# Designing a nanobody against a PadR transcription regulator

The target was transcription regulator PadR N-terminal domain-containing protein.

Target sequence: MPETIEIQLKKGVLALCVLALLSHADSYAYEIASRLTRDIDMGEGTIYPLMRRMQSDGLVETYLVESQSGPPRKYYRLTAAGRESLAQQKAEWTAFATAVNNIVGAAA

Starting nanobody, numbered sequentially along the chain: EVQLVESGGGLVQPGGSLRLSCAASGFTISSYLMSWVRQAPGKGLEWIGRILSSGTINYNPSLKSLVTISRDNSKNTLYLQMNSLRAEDTATYYCAKAPGAYDEYWDVYDLPYWGQGTTVTVSS

The two are predicted to dock like this:
């Protein structure tokens, strides 16, 4: 099925959202995916491949934390490159969103 | 709430067989990709195999001859049959649920839902 404009917009900001969440605390993939599903209605199946790509691109790194029951859990944290990317993407998003809102709001 | 409870582990002699069960609650197992994973003492996680929502089963090639995955949808239960067990099969065995029904391969460490594991010890 063709993607809606809403889906395309969400995909454009997913990496920014992941970086922002990780800037507040290291986290495991399910916690991030659950938050994004709840807050921006993005399917979990999209978030996991994105996080794998972000690790491959050097924006995040991982480590294992032992669990009381079950296997060790993989946590994600920002690298220095990830923090730089967050700052850049946040600035770009803010400028874009402001410009769009000025156009849309001025028409109202 | 998603819960997975593995059972059927224990002490078994080399050459023996065991059938592990993973009872699922809070979701329908036939709607999701389900995996078996093991962790030998002092080792990382080793993927055993998976069953897709379609019923397609994929195995780790190194273990394919030793294991059989099945599910009973009426009992919402996943099974791992293991035969001809060896000392190197000593491990904690986990079942895990993927986040969706996608046919994508996942890093086992990123699977969001795990049971507590059941321990299999192969020793004479």
């Amino acid at each position: 099925m063709p993607e809606t404009i809403e889906i395309q917009l969400k995909k454009g900001v997913l990496a920014l959202c992941v970086l922002a969440l990780l800037s507040h605390a290291d986290s495991y993939a399910y916690e991030i995916a659950s938050r994004l599903t709840r807050d921006i209605d993005m399917g979990e199946g999209t978030i996991y491949p994105l996080m794998r790509r972000m690790q491959s691109d050097g924006l995040v790194e991982t480590y294992l934390v032992e669990s009381q029951s079950g296997p060790p859990r993989k946590y994600y944290r920002l690298t220095a490159a990830g923090r730089e990317s967050l700052a850049q993407q946040k600035a770009e998003w803010t400028a874009f969103a402001t410009a769009v809102n000025n156009i849309v709001g001025a028409a109202a | 709430e998603v819960q997975l409870v593995e059972s059927g582990g224990g002490l078994v002699q080399p050459g023996g067989s065991l059938r592990l069960s993973c009872a699922a609650s809070g979701f329908t197992i036939s709607s999701y990709l389900m995996s078996w994973v093991r962790q030998a003492p002092g080792k990382g996680l080793e993927w055993i195999g998976r069953i897709l929502s379609s019923g397609t089963i994929n195995y780790n090639p190194s273990l394919k001859s030793l294991v059989t995955i099945s599910r009973d949808n009426s009992k919402n239960t996943l099974y791992l049959q293991m035969n001809s067990l060896r000392a190197e099969d000593t491990a904690t065995y986990y079942c895990a649920k993927a986040p969706g029904a996608y046919d994508e391969y996942w890093d086992v460490y990123d699977l969001p839902y795990w049971g507590q594991g059941t321990t299999v010890t192969v020793s004479s």

All structures and binding effects described here were predicted by computation, and none was measured.

Step 1. Changing D to Q at position 110, in the binder's CDR3 loop, gave a predicted loss. In the parent, D110 lay against target A29, Y48 and Y76, formed a salt bridge with K74 and hydrogen-bonded to Y76. The variant could not be placed confidently on the target. Glutamine is longer and uncharged, so it probably sacrificed both the fit and the ion pair.

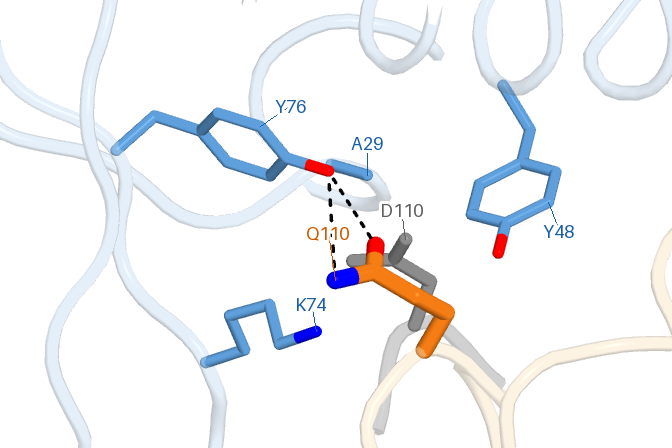
D to Q at position 110, with the old side chain gray, the new one orange, and target A29, Y48, K74 and Y76 blue. Dashes in these pictures mark polar contacts in a single prediction; the description keeps to bonds found in a majority of the models.

Step 2. Together, A to G at position 98 and P to K at position 99 ranked worse. Binder A98 had no consistent contact, whereas P99 rested on the target's helical residues E44 and Y48. Lysine might have paired with E44, but no reliable complex emerged. Losing proline's rigid ring may have mattered, although the two substitutions were not separated.

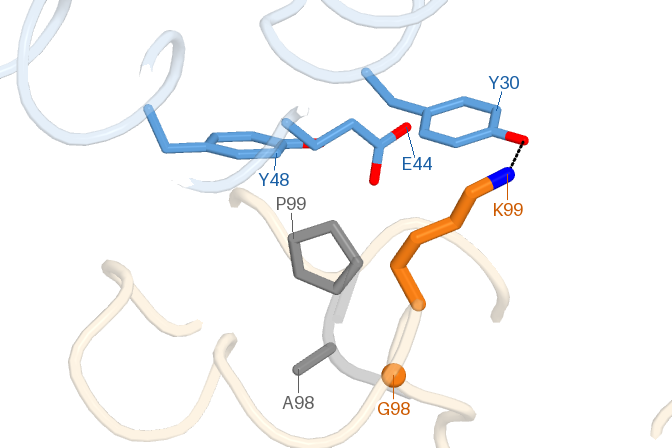
A to G at position 98 and P to K at position 99, with target Y30, E44 and Y48.

Step 3. With P to W at position 112, the modelled interface deteriorated. Proline had sat against target Y30, and the variant's placement was uncertain. The much larger indole ring may have been hard to accommodate in this parent's CDR3.

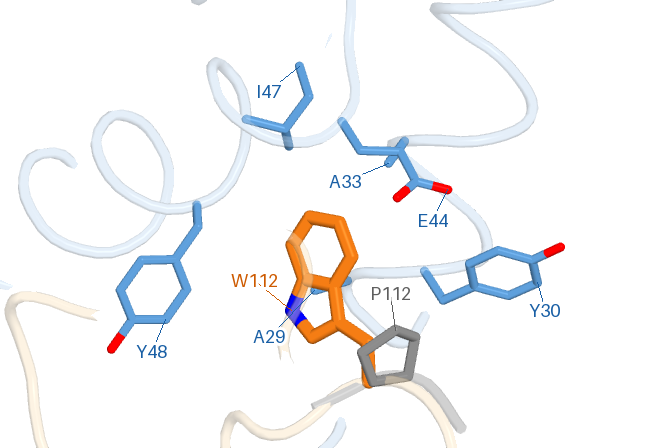
P to W at position 112, with target residues including Y30, E44 and Y48.

Step 4. A variant with Y to R at position 109 and P to S at position 112 underperformed in silico. Binder Y109 had leaned on target strand residues L64 and K74, and P112 on Y30. No dependable binding mode remained. Arginine may have been repelled by K74, and serine offers less nonpolar surface than proline, so either could have contributed.

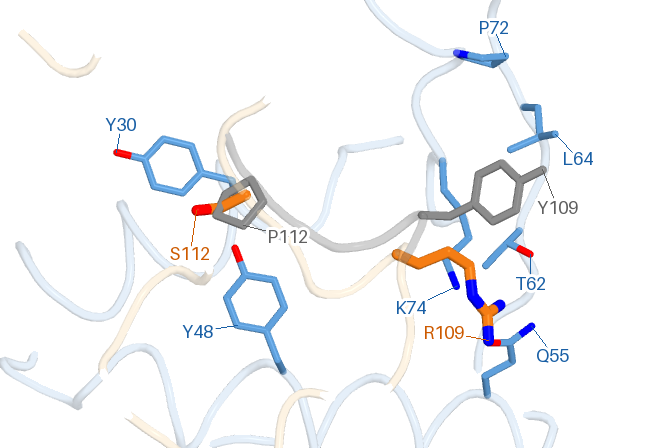
Y to R at position 109 and P to S at position 112, overlaid on the parent's pose with target Y30, L64 and K74.

Step 5. The predicted effect of P to H at position 99 with D to Q at position 107 was negative. The pair removed the proline that met target E44 and Y48 and the carboxylate that paired with target K74. Either loss could explain why the complex became uncertain.

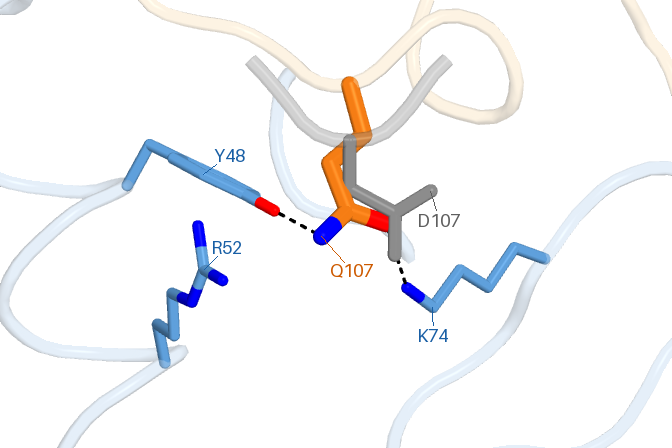
D to Q at position 107, with target Y48, R52 and K74.

Step 6. Changing Y to D at position 102 left the ranking about the same, and the parent was kept. Tyrosine had only grazed target G45, so there was perhaps little to lose. The variant's pose was too doubtful to show what aspartate did.

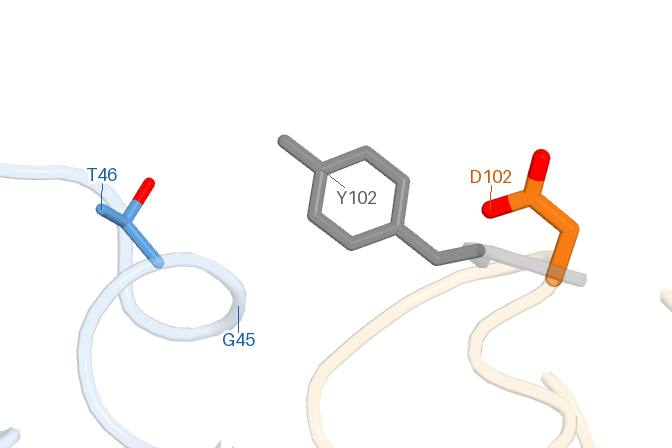
Y to D at position 102, with target G45 and T46.

Step 7. Combining A to G at position 98 with W to I at position 106 gave a predicted gain, and this design became the parent. Isoleucine lay against target Y48, as tryptophan had, while position 98 still lacked a consistent partner. A smaller hydrophobic group may have fitted Y48 more comfortably, or glycine may have let the loop settle differently. The contacts did not distinguish these explanations.

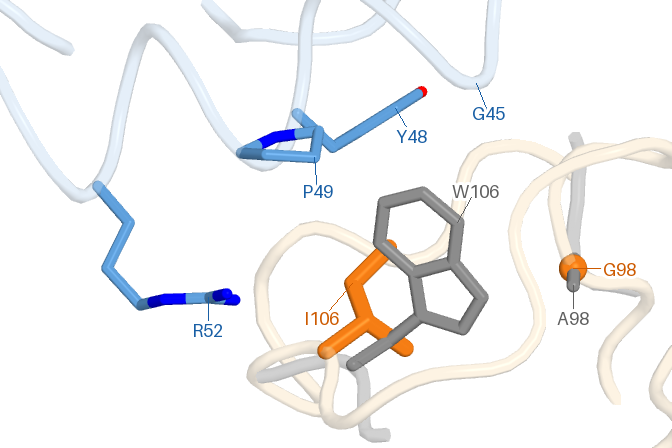
A to G at position 98 and W to I at position 106, with target G45, Y48, P49 and R52.

Step 8. Introducing P to N at position 99 and D to F at position 110 ranked worse than the new parent. Both original residues had touched target Y48, and no convincing pose was found without them. Phenylalanine can reproduce neither the salt bridge to target K74 nor the side-chain hydrogen bond to Y76, a likely cost, though asparagine may also have loosened the loop.

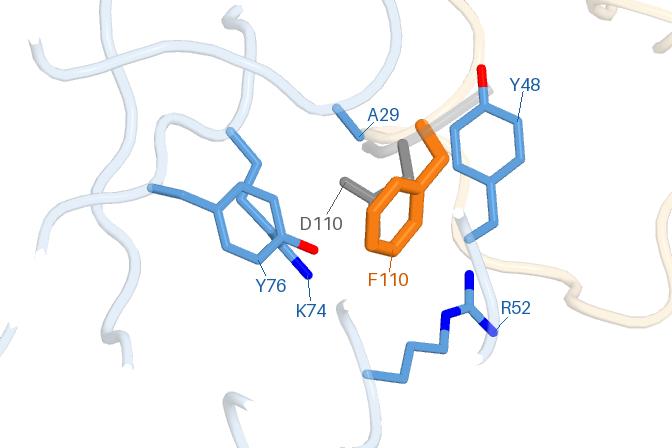
D to F at position 110, with target A29, Y48, K74 and Y76.

Step 9. Pairing I to L at position 106 with Y to H at position 109 produced a large predicted loss. Binder I106 had contacted target Y48, and Y109 the strand surface around L64, but the variant had no trustworthy placement. Leucine branches differently and histidine is smaller and more polar, so side-chain shape may have mattered at one or both sites.

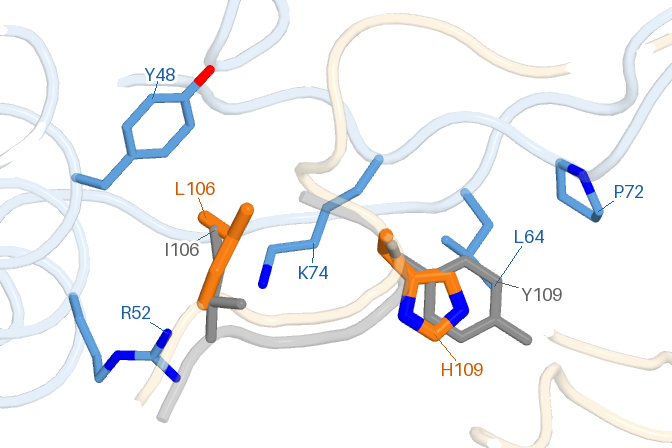
I to L at position 106 and Y to H at position 109, with target Y48, L64, P72 and K74.

Step 10. The substitution Y to I at position 102 was roughly neutral in silico and was not carried forward. In this parent, tyrosine rested on target G45 and P49 and hydrogen-bonded to R52. Isoleucine kept only G45, and binder I106 also lost its contact with target Y48. These interactions apparently added little, or their loss was offset in a way the contacts did not reveal.

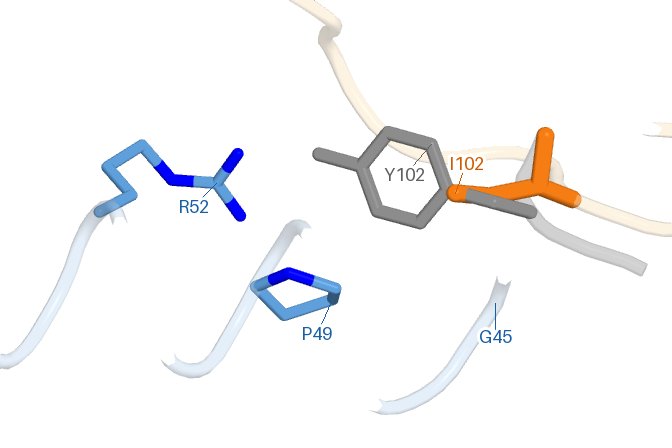
Y to I at position 102, with target G45, P49 and R52.

Step 11. With G to D at position 100, the modelled interface improved, and the substitution was kept. Glycine had made no lasting contact, whereas aspartate nestled against target E44 and formed a backbone hydrogen bond with it. This also brought like charges together, which is normally unfavorable. The hydrogen bond, or a less flexible backbone, may have outweighed the repulsion.

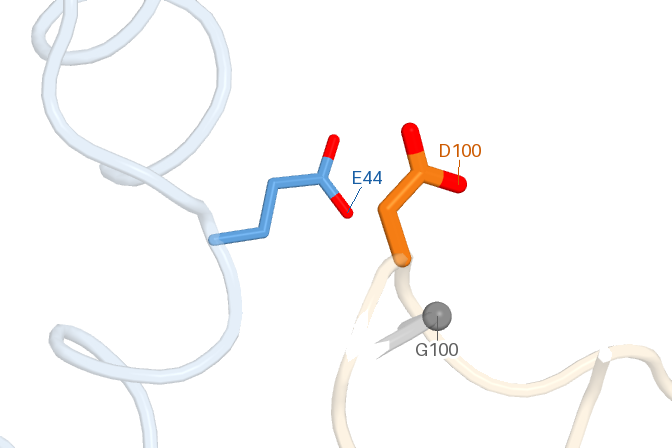
G to D at position 100, with target E44.

Step 12. Tried again, P to W at position 112 outperformed the parent in silico and was carried forward. Proline had touched only target Y30. Tryptophan spread across Y28, Y30 and R73 and added a backbone hydrogen bond to R73, although binder D100 stopped packing against target E44. A broad indole suits aromatic and arginine neighbors, which plausibly explains the gain. Since the same substitution ranked worse in step 3, its benefit appeared to depend on one or more of the changes at positions 98, 100 and 106.

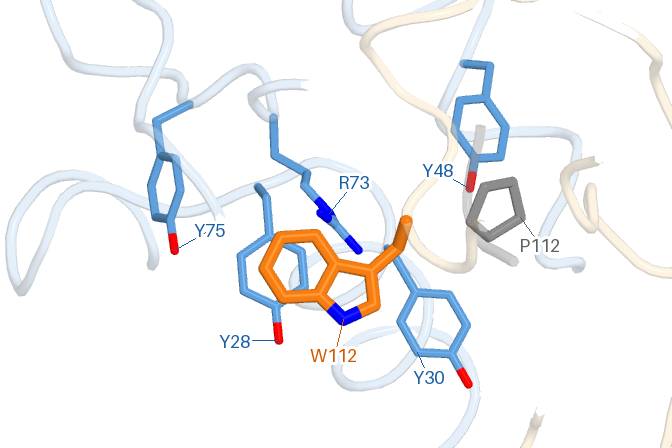
P to W at position 112, with target Y28, Y30, R73 and Y75.

Step 13. On its own, P to K at position 99 ranked far worse. Proline's fit against target E44 and Y48 gave way to an ill-defined complex. Unlike step 2, this isolated the substitution, and it suggested that a compact, rigid ring mattered more here than a charge complementary to E44.

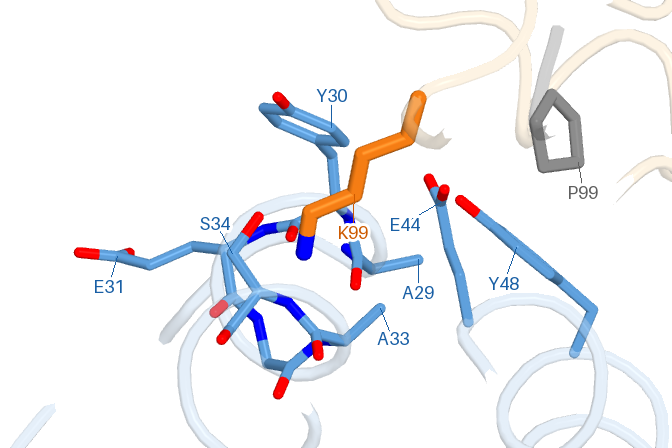
P to K at position 99, overlaid on the parent's pose with target residues including Y30, E44 and Y48.

Step 14. The predicted effect of P to W at position 99 with D to L at position 110 was strongly negative. Both parent residues had met target Y48, and their replacements could not be located reliably. Leucine resembles aspartate in shape but lacks the polar group that engaged target K74 and Y76. Tryptophan may also have crowded the space beside target E44.

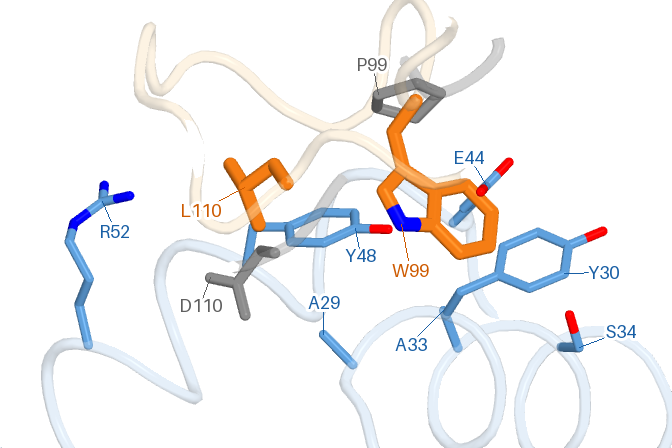
P to W at position 99 and D to L at position 110, overlaid on the parent's pose with target A29, E44 and Y48.

Step 15. Changing A to S at position 101 ranked better, giving a new parent. Neither residue engaged the target consistently, so the contacts did not explain the result. Serine's hydroxyl might have favored a useful loop shape or suited a solvent-exposed position.

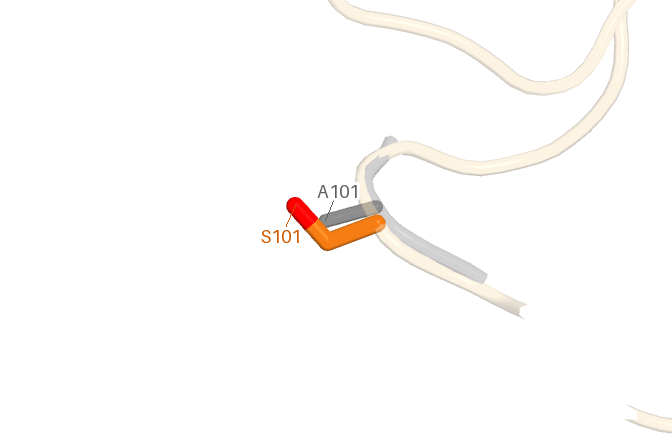
A to S at position 101, with no target residue near enough to draw.

Step 16. A large predicted loss followed D to W at position 110. Aspartate had fitted among target A29, Y48 and Y76 while bonding to K74 and Y76, and the variant yielded no credible pose. Tryptophan was probably too bulky, and it lacked the charge, like every earlier replacement here.

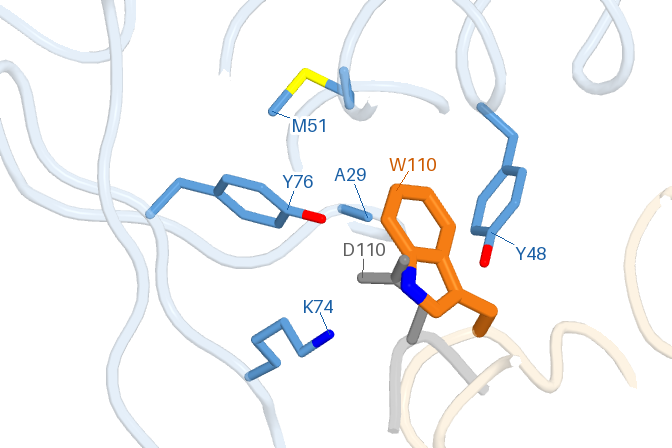
D to W at position 110, with target A29, Y48, K74 and Y76.

Step 17. With L to V at position 111, the modelled interface deteriorated sharply. Leucine had merely brushed target R73, yet the variant's binding mode was unresolved. Direct contact hardly accounts for this. Leucine may have supported the loop between binder D110 and W112 in a way the shorter, beta-branched valine could not.

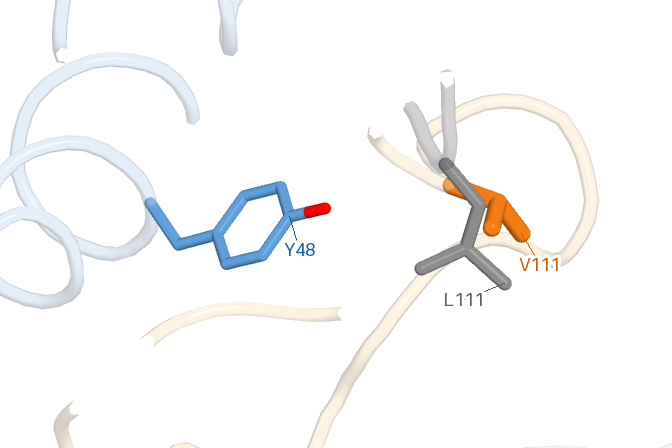
L to V at position 111, with target Y48.

Step 18. The combination of Y to W at position 109 and D to Y at position 110 underperformed badly in silico. Binder Y109 had lain against target L64 and P72 and shared a main-chain hydrogen bond with K74, the lysine that also paired with binder D110. No firm placement survived. The larger rings may have disturbed this close approach, although the missing charge alone might have sufficed.

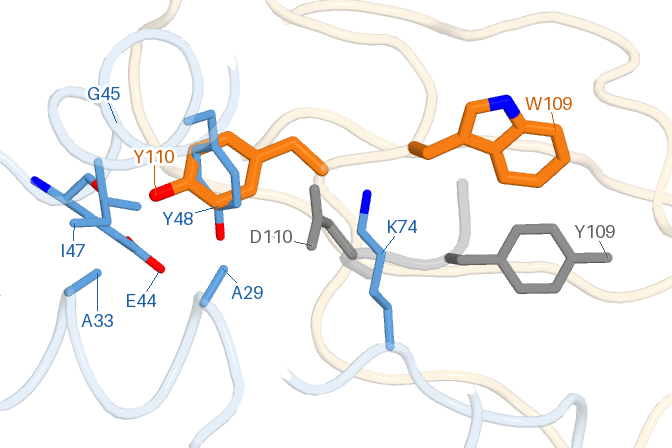
Y to W at position 109 and D to Y at position 110, overlaid on the parent's pose with target A29, Y48 and K74.

The best design came from step 15 and ranked far better than the start, with a confidently predicted interface. It carried G98, D100, S101, I106 and W112, all in CDR3.

Final sequence: EVQLVESGGGLVQPGGSLRLSCAASGFTISSYLMSWVRQAPGKGLEWIGRILSSGTINYNPSLKSLVTISRDNSKNTLYLQMNSLRAEDTATYYCAKGPDSYDEYIDVYDLWYWGQGTTVTVSS

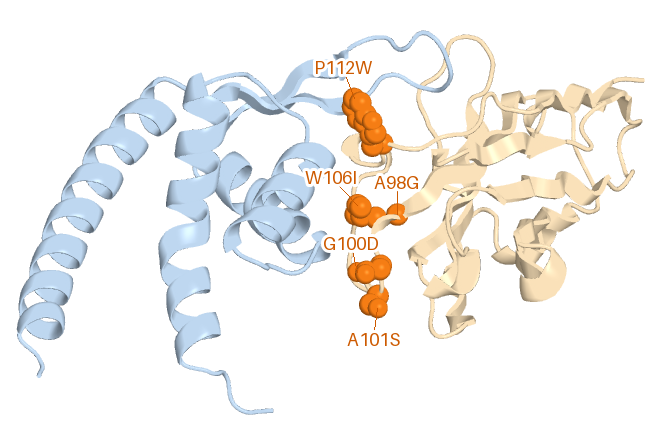
The final complex, with the target pale blue, the binder pale orange and the side chains that differ from the start as orange spheres.

Against this target, the predictions favored a short, acidic side chain at binder position 110, engaging target K74 and Y76, and a rigid proline at 99 against target E44 and Y48. Every variant that replaced either ranked worse. They also favored leucine over valine at 111 and, once the loop carried G98, D100 and I106, a large aromatic at 112, where tryptophan finally covered target Y28, Y30, R73 and Y75. Aspartate at 100 and serine at 101 each brought a predicted gain, while position 102 tolerated change.

Hydrophobic I106 on target Y48, acidic D107 beside K74 and aromatic Y109 on L64 and P72 also belonged to the favored interface, though they were changed only alongside other residues. Further contacts went untested: binder Y105 met target R52, Y113 met Y30, and framework L45, Y94 and W114 met P71. Above all, the predictions argued against uncharged or bulky residues at 110, against giving up P99, and against assuming that a residue with little target contact was free to change.